Side-chain changes in a minibinder against FliW

The target is the bacterial flagellar assembly factor FliW: MQVETRLFGEIEIEEEKVIFFEKGIIGFPDCQNFTLVFEEGENGARKGISWLQSLDEPTFALPVMDPLLVKEDYNPQVEDEVIKHLGNLTEENTYVLVTVTAPEDITKLSVNLKAPIVINADERKAHQVIVEDDFPVKFAIYDILQAKKEKAGE

The starting design is an 88-residue minibinder: MEKYEKYIEEGNVEKLYEELKKLSKEERKKLYKKFLKKGDDQALFYLGIVADKDEEFREEIEELLREKYKISYFDIEKGREKLKKFFN

Co-folded model of the target and the binder:
């Protein structure tokens, strides 16, 4: 299918790349069909940021990332009842993403650790879960990422 | 305004919801616009949770969030460019 997006122009999406959010995303319960759009670096290097592009609202996309990149022990407790509609989750088919907030001042970059998006890659279904753990909605990541960049560069 | 900000900072969605129910629909819309103008992403997140709890609030909050995205969500294109440069 072809979709005209605000951020990426016209993109062609294979049906196998559609991720279904039965209950939508918090605040957007009617946006149920998404696809991941990966950012390319200048030389195709690290892809730390991706976008959940809505196919129902083509002007709507949310930046997302792997929370383990900024909190390596992130292991939120989720009741099976909350995620059972995703089908049979295994270690190999489960992906976890968190939304990124990028305000005008990039030093205030944060992720929402309270509401991870859990994806069953085999079923192509996802759910944004509000976890019981005492994780923050606004977890600062700028200094963490800067420290990682300094180690990687020297 | 201070009590709503307090409950948002505490993550107390139940108290936030209870206080919002005491307001008229028009008073709630004025409050939502204040959060939108401030760019308070934490407030908007908890309002999204309230929308999931109560269908009357759901319609109000979806309208608010759609308005935000149509008005150019903090120039999302510039935000994307900053993220691209930062994450390389």
């Amino acid at each position: 299918m072809q979709v005209e997006t605000r951020l990426f122009g016209e993109i062609e999406i294979e049906e196998e790349k559609v991720i279904f959010f039965e209950k939508g995303i918090i605040g957007f319960p009617d946006c149920q069909n998404f696809t991941l759009v990966f950012e390319e670096g200048e030389n195709g290097a690290r892809k730390g940021i991706s976008w959940l592009q809505s196919l129902d609202e083509p002007t709507f996309a949310l930046p997302v990332m792997d929370p383990l990149l900024v909190k390596e022990d992130y292991n939120p407790q989720v009741e099976d009842e909350v995620i059972k509609h995703l089908g049979n989750l295994t270690e190999e088919n489960t992906y976890v993403l968190v939304t990124v907030t990028a305000p005008e001042d990039i030093t205030k970059l944060s992720v929402n650790l309270k509401a991870p998006i859990v994806i069953n890659a085999d079923e192509r279904k996802a759910h944004q879960v509000i976890v019981e753990d005492d994780f923050p909605v606004k977890f600062a990541i700028y200094d963490i990422l800067q420290a990682k960049k300094e180690k990687a560069g020297e | 305004m201070e009590k709503y900000e307090k409950y948002i900072e505490e993550g107390n969605v139940e108290k936030l919801y209870e206080e919002l129910k005491k307001l008229s629909k028009e008073e709630r819309k004025k409050l939502y616009k204040k959060f939108l103008k401030k760019g308070d992403d934490q407030a908007l997140f908890y309002l999204g949770i309230v929308a999931d709890k109560d269908e009357e609030f759901r319609e109000e909050i979806e309208e608010l969030l759609r308005e935000k995205y149509k008005i150019s969500y903090f120039d999302i294109e510039k935000g994307r460019e900053k993220l691209k440069k930062f994450f390389n």

All structures and binding effects described here are computed predictions rather than measurements.

The site is an extended, largely hydrophobic surface with charged residues along it. From binder helix 4, F45, Y46 and I49 cover a patch formed by target I26, A115, I130 and V137. Helix 5 runs past target F28, F60, L7 and W51, and ends with L83, F86 and F87 near target L109 and the helix carrying Y142 and L145. Each round modifies the incumbent, the best design so far, and substitutions always refer to the binder.

Round 1 combines D41N, E62I and L64I, and scores below the starting design. Originally D41 only grazes target T101, E62 sits near the like charge of target D30, and L64 has no consistent partner. The variant cannot be placed reliably on FliW, so there are no new contacts to show which change is responsible.

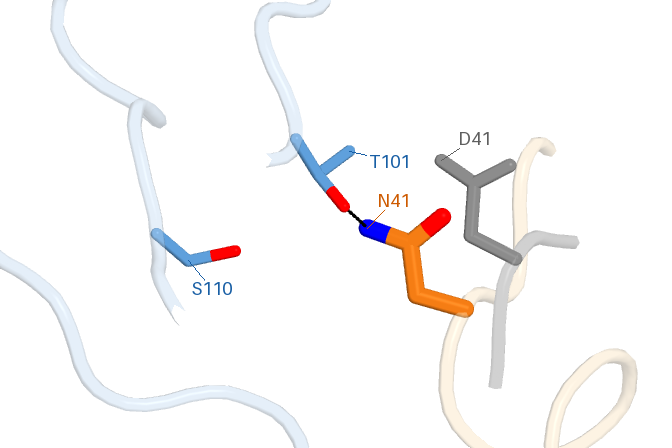
D41N beside target T101 and S110, with the old side chain gray, the new one orange and target residues blue. Each close-up shows one of several predicted models, with close polar atoms joined by dashes; only those that persist from model to model count as bonds in the text.

Round 2 brings I49D, R80Y and F86E, which together are predicted to impair binding. Acids replace hydrophobic side chains that lay against target I130 and against target L109, Y142 and L145, while tyrosine cannot reproduce the salt bridge from R80 to target E39. Any of these could be costly, but no dependable complex emerges to distinguish them.

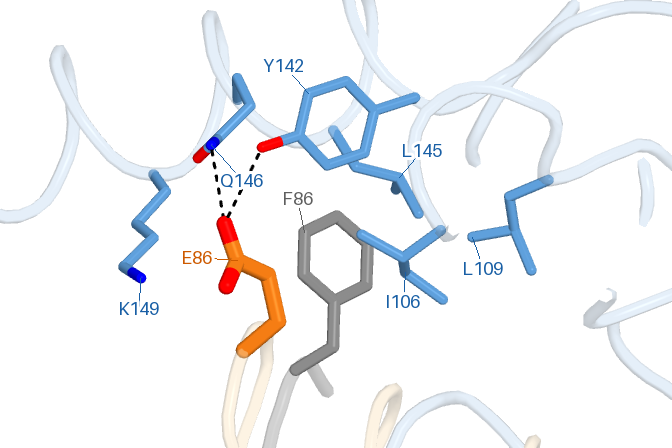
F86E with target I106, L109, Y142, L145, Q146 and K149.

In round 3, Y73L alone leaves predicted binding about the same. The tyrosine on helix 5 had no steady partner, whereas leucine rests against target R6. That contact brings no evident benefit, and the starting design remains the incumbent.

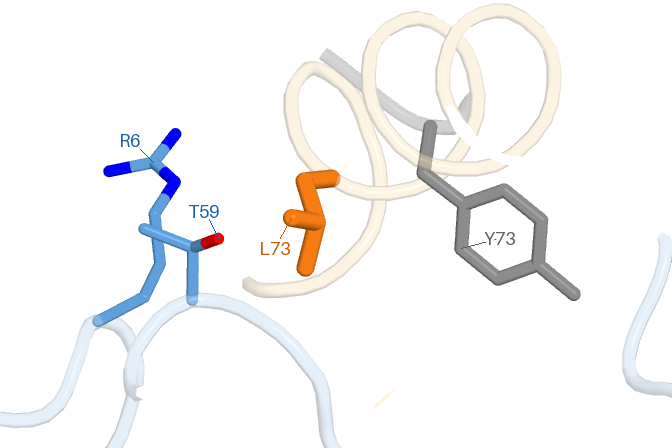
Y73L beside target R6 and T59.

With D41N, L65P and F86S in round 4, the modelled interface deteriorates. L65 lay against target G27 and F28, and proline here probably distorts helix 5, since it lacks the backbone hydrogen a helix needs. Serine also removes the large nonpolar surface of F86. Both explanations are inferences, as the variant's position on FliW is uncertain.

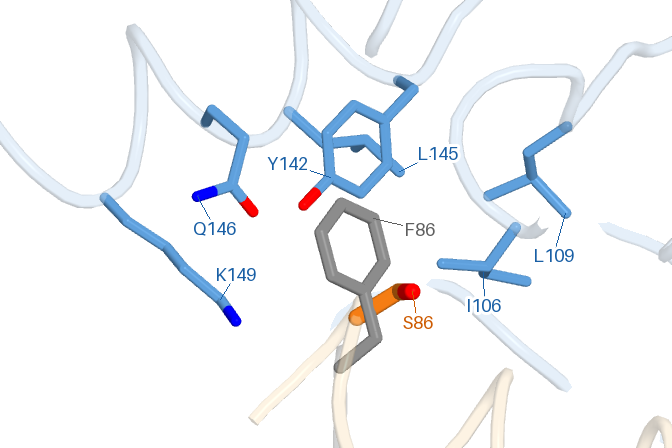
F86S with target I106, L109, Y142, L145, Q146 and K149.

Round 5 tries F45R, E62D and I76F, and scores below the incumbent. Arginine puts a charge where F45 covered target I26, A115 and V137, aspartate keeps an acid near target D30, and phenylalanine may crowd the space I76 occupied against target L7 and W51. Without a trustworthy bound structure, the blame cannot be divided.

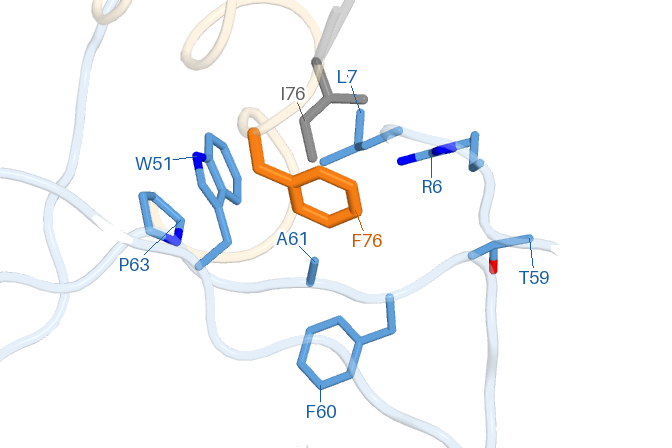
I76F among target R6, L7, W51, T59, F60, A61 and P63.

Round 6 joins Y73L to F74D and R80K, and the modelled interface improves. L73 lies against target R6 and L7, and D74 forms a salt bridge with target R6 where phenylalanine had no regular contact. K80 gives up the arginine's contacts with target L7, F8, E39 and W51 in this model. Nearby, binder D75 meets target P103 and E104, and binder I76 trades target L7 for A102. Since Y73L alone was neutral, the new charge pair is an attractive explanation, though it is not isolated. All three substitutions are carried forward.

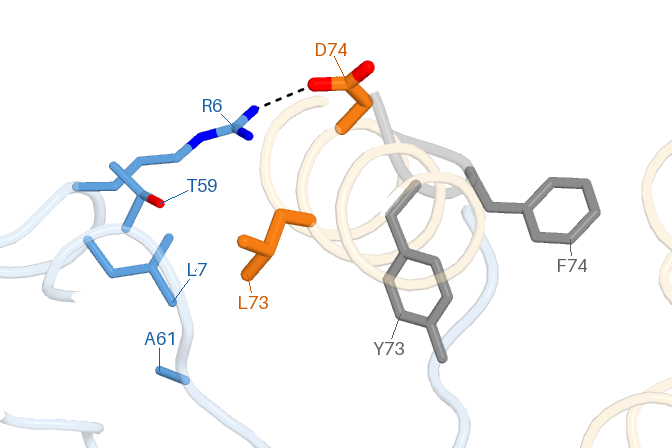
Y73L and F74D near target R6, L7, T59 and A61, with the old binder laid onto the new pose.

Round 7 makes the single substitution D41N, which is expected to reduce affinity sharply. In the incumbent, this helix 4 aspartate forms a salt bridge with target K138. Asparagine instead touches and hydrogen-bonds to target T101, while binder D75 and K78 lose contact with target E104. The two side chains are nearly the same size, so the lost negative charge is the likely cause.

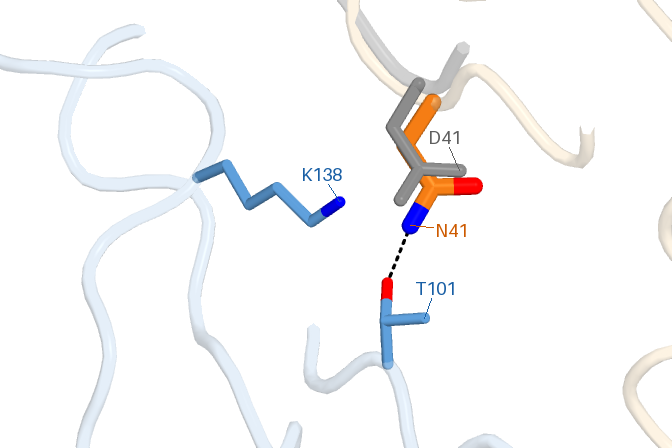
D41N with target T101 and K138.

L83V, in round 8, scores below the incumbent. Leucine near the end of helix 5 reaches target L109, whereas the shorter valine meets target I106, and binder K78 and K82 lose their contacts with target E104 and I106. The position seems to need leucine's reach, and valine's lower preference for helices may add to the cost.

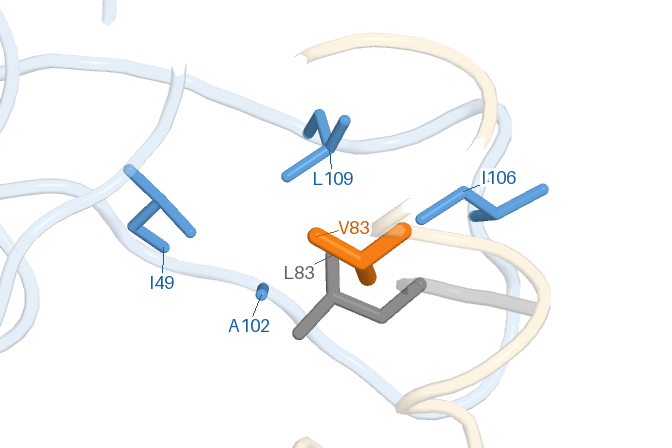
L83V among target I49, A102, I106 and L109.

Round 9 introduces Q42E, E62L and I71K, with essentially no change in predicted binding. L62 removes the repulsion with target D30 and settles against target G27 and P29. Position 42 stays on target V137, and position 71 still has no steady partner. However, the bridge from binder D41 to target K138 and the hydrogen bond from binder D52 to the target G27 backbone disappear. Gains and losses may cancel, and the incumbent stays.

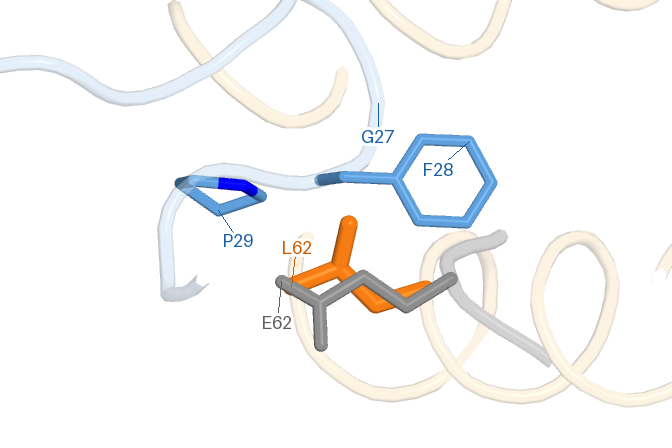
E62L beside target G27, F28 and P29.

In round 10, D75R, F86W and F87Y are predicted to impair binding. R75 still touches target P103 and E104, but the larger aromatics engage less of FliW. W86 keeps target Y142 and K149 while losing I106, L109, L145 and Q146, and Y87 also loses target L109. A poorer fit at the helix end is plausible, although D75R may contribute.

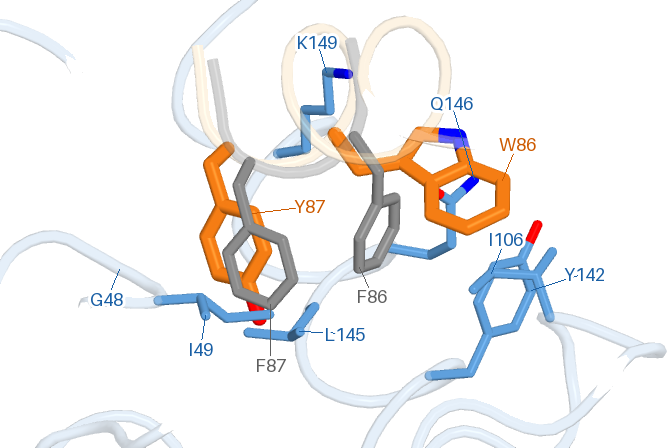
F87Y and F86W with target G48, I49, I106, Y142, L145, Q146 and K149.

Round 11, with D52R, R66S and F86L, scores about level with the incumbent. R52 exchanges a hydrogen bond to the target G27 backbone for contact with target I26, and S66 loses the salt bridge to target E57. L86 covers less than phenylalanine but retains target Y142, L145 and Q146, while binder L83 picks up target I106. An aliphatic side chain therefore seems tolerable at 86, at least in this combination. None of these changes is kept.

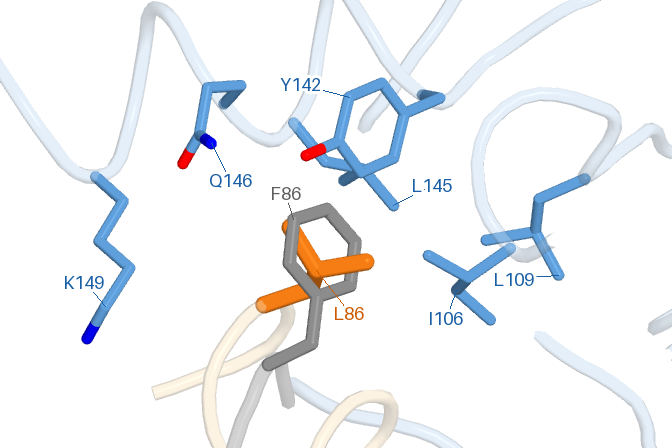
F86L with target I106, L109, Y142, L145, Q146 and K149.

Round 12 applies G48A, L73P and F86E, and the modelled interface deteriorates severely. G48 lay just within reach of target I26 and G27, L73 rested on target R6 and L7, and F86 filled the patch around target L145. No reliable complex is obtained. A proline within helix 5 and a carboxylate facing a nonpolar surface are both reasonable suspects.

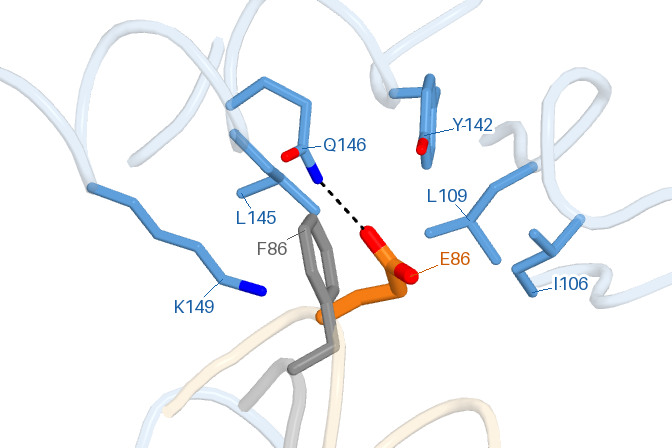
F86E beside target I106, L109, Y142, L145, Q146 and K149.

Q42N, D52N and L73D in round 13 score far below the incumbent. They shorten the side chain on target V137, neutralize the one bonded to the target G27 backbone, and put an acid where leucine met target R6 and L7. Losing nonpolar contact at 73 may matter, but the variant has no well-defined placement, and the size of the drop is unexplained.

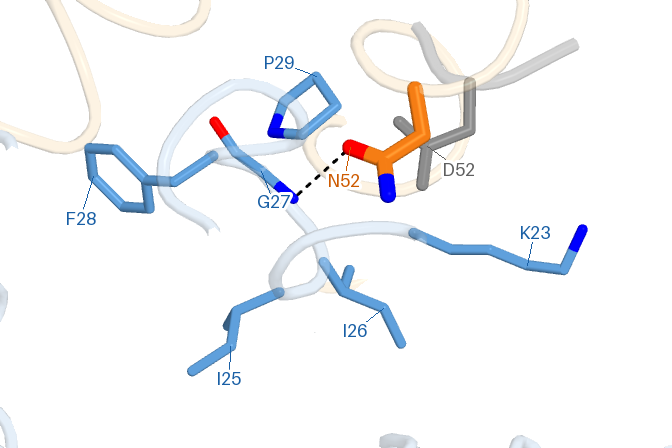
D52N near target K23, I25, I26, G27, F28 and P29.

Round 14 tests D75K by itself, and it is expected to reduce affinity. Because D75 lies near the like charge of target E104, a lysine might look helpful. Yet K75 makes no lasting contact, giving up target P103 and E104, and the bridge from binder D41 to target K138 is also lost. The aspartate's fit against this loop apparently outweighs the repulsion.

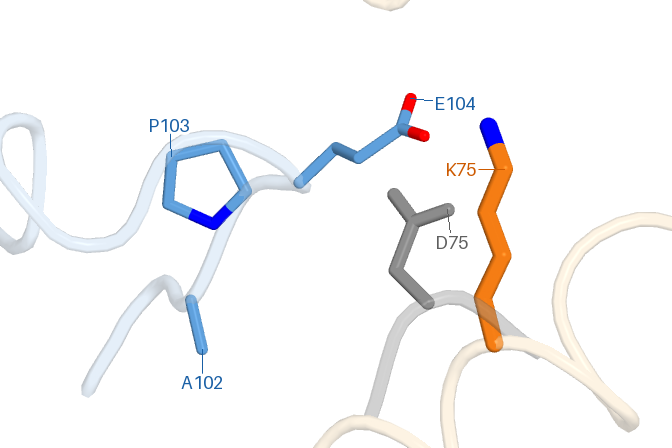
D75K beside target A102, P103 and E104.

Round 15 combines K38E, Q42E and E62L, and is predicted to improve binding. L62 again exchanges repulsion with target D30 for contact with target G27 and P29. E42 keeps target V137 and now forms a salt bridge with target K138, as does binder D40, while D41 shifts from that lysine to target T101. E38 on helix 3, like the lysine before it, has no steady target contact. The other two substitutions were neutral alongside I71K, so K38E may help by making this region more negative, or I71K may have masked a benefit. All three enter the incumbent.

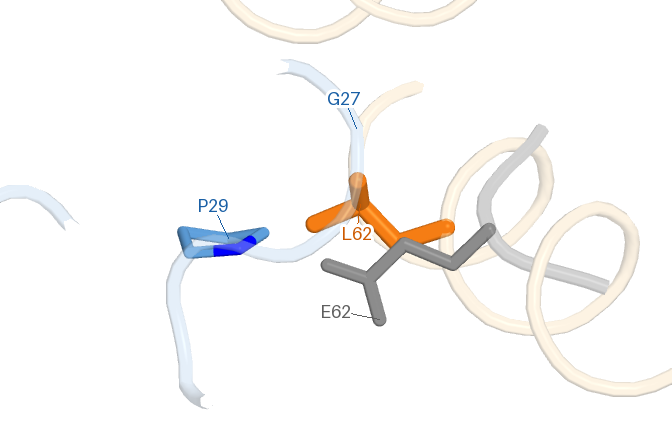
E62L with target G27 and P29.

In round 16, L36A scores above the incumbent and is kept. Neither leucine nor alanine at this helix 3 position touches FliW consistently, so the contacts do not explain the gain. An adjustment in the binder's own packing is possible.

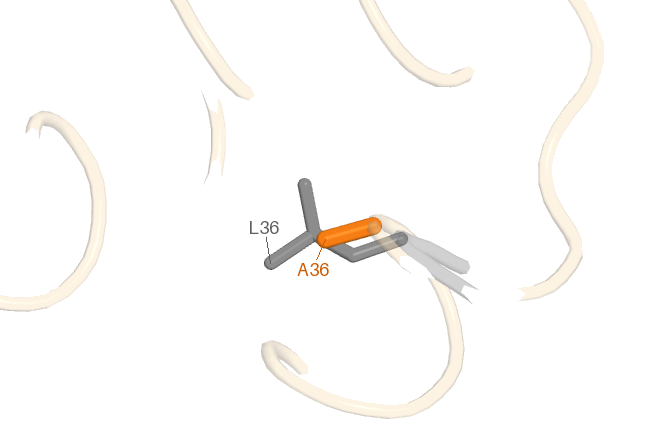
L36A, with no target residue close enough to be drawn.

The best design overall carries L36A, K38E, Q42E, E62L, Y73L, F74D and R80K. It scores far above the start, and its interface is predicted with confidence. In this model K80 makes the contacts that R80 originally had, including the salt bridge to target E39, and D40 supplies the bridge to target K138.

Its sequence is: MEKYEKYIEEGNVEKLYEELKKLSKEERKKLYKKFAKEGDDEALFYLGIVADKDEEFREEILELLREKYKISLDDIEKGKEKLKKFFN

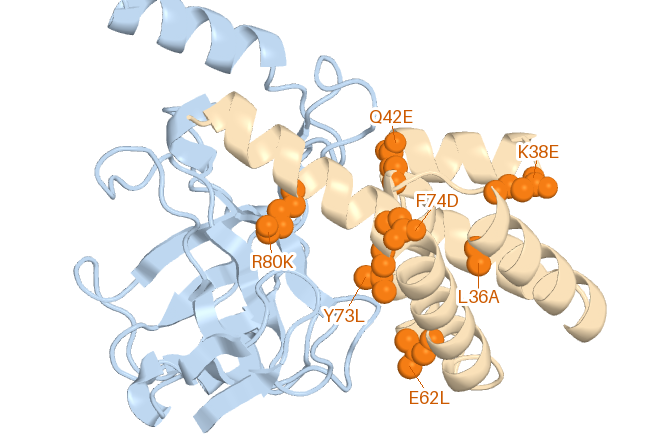
The whole final complex, with the target pale blue, the binder pale orange and side chains that differ from the start as orange spheres.

The predictions favor a binder that covers FliW's hydrophobic patches with two intact helices. On helix 4, F45, Y46 and I49 face target I26, I130 and V137. On helix 5, L62, L65 and Y69 follow target G27 to P29, I76 meets target W51, and L83, F86 and F87 fill the surface around target I49, L109 and L145. Leucine is preferred to valine at 83, and position 86 appears to accept phenylalanine or leucine.

Around this core, the models favor acidic side chains at binder positions 40 to 42 near target K138, with the clearest evidence for D41. They also favor L73 together with acids at 74 and 77 beside target R6, aspartate over lysine at 75, and a basic residue at 80 near target E39. They argue against prolines in helix 5, charged or small polar replacements for the hydrophobic anchors, and larger aromatics at 86 and 87, although each of those warnings rests on substitutions made in combination.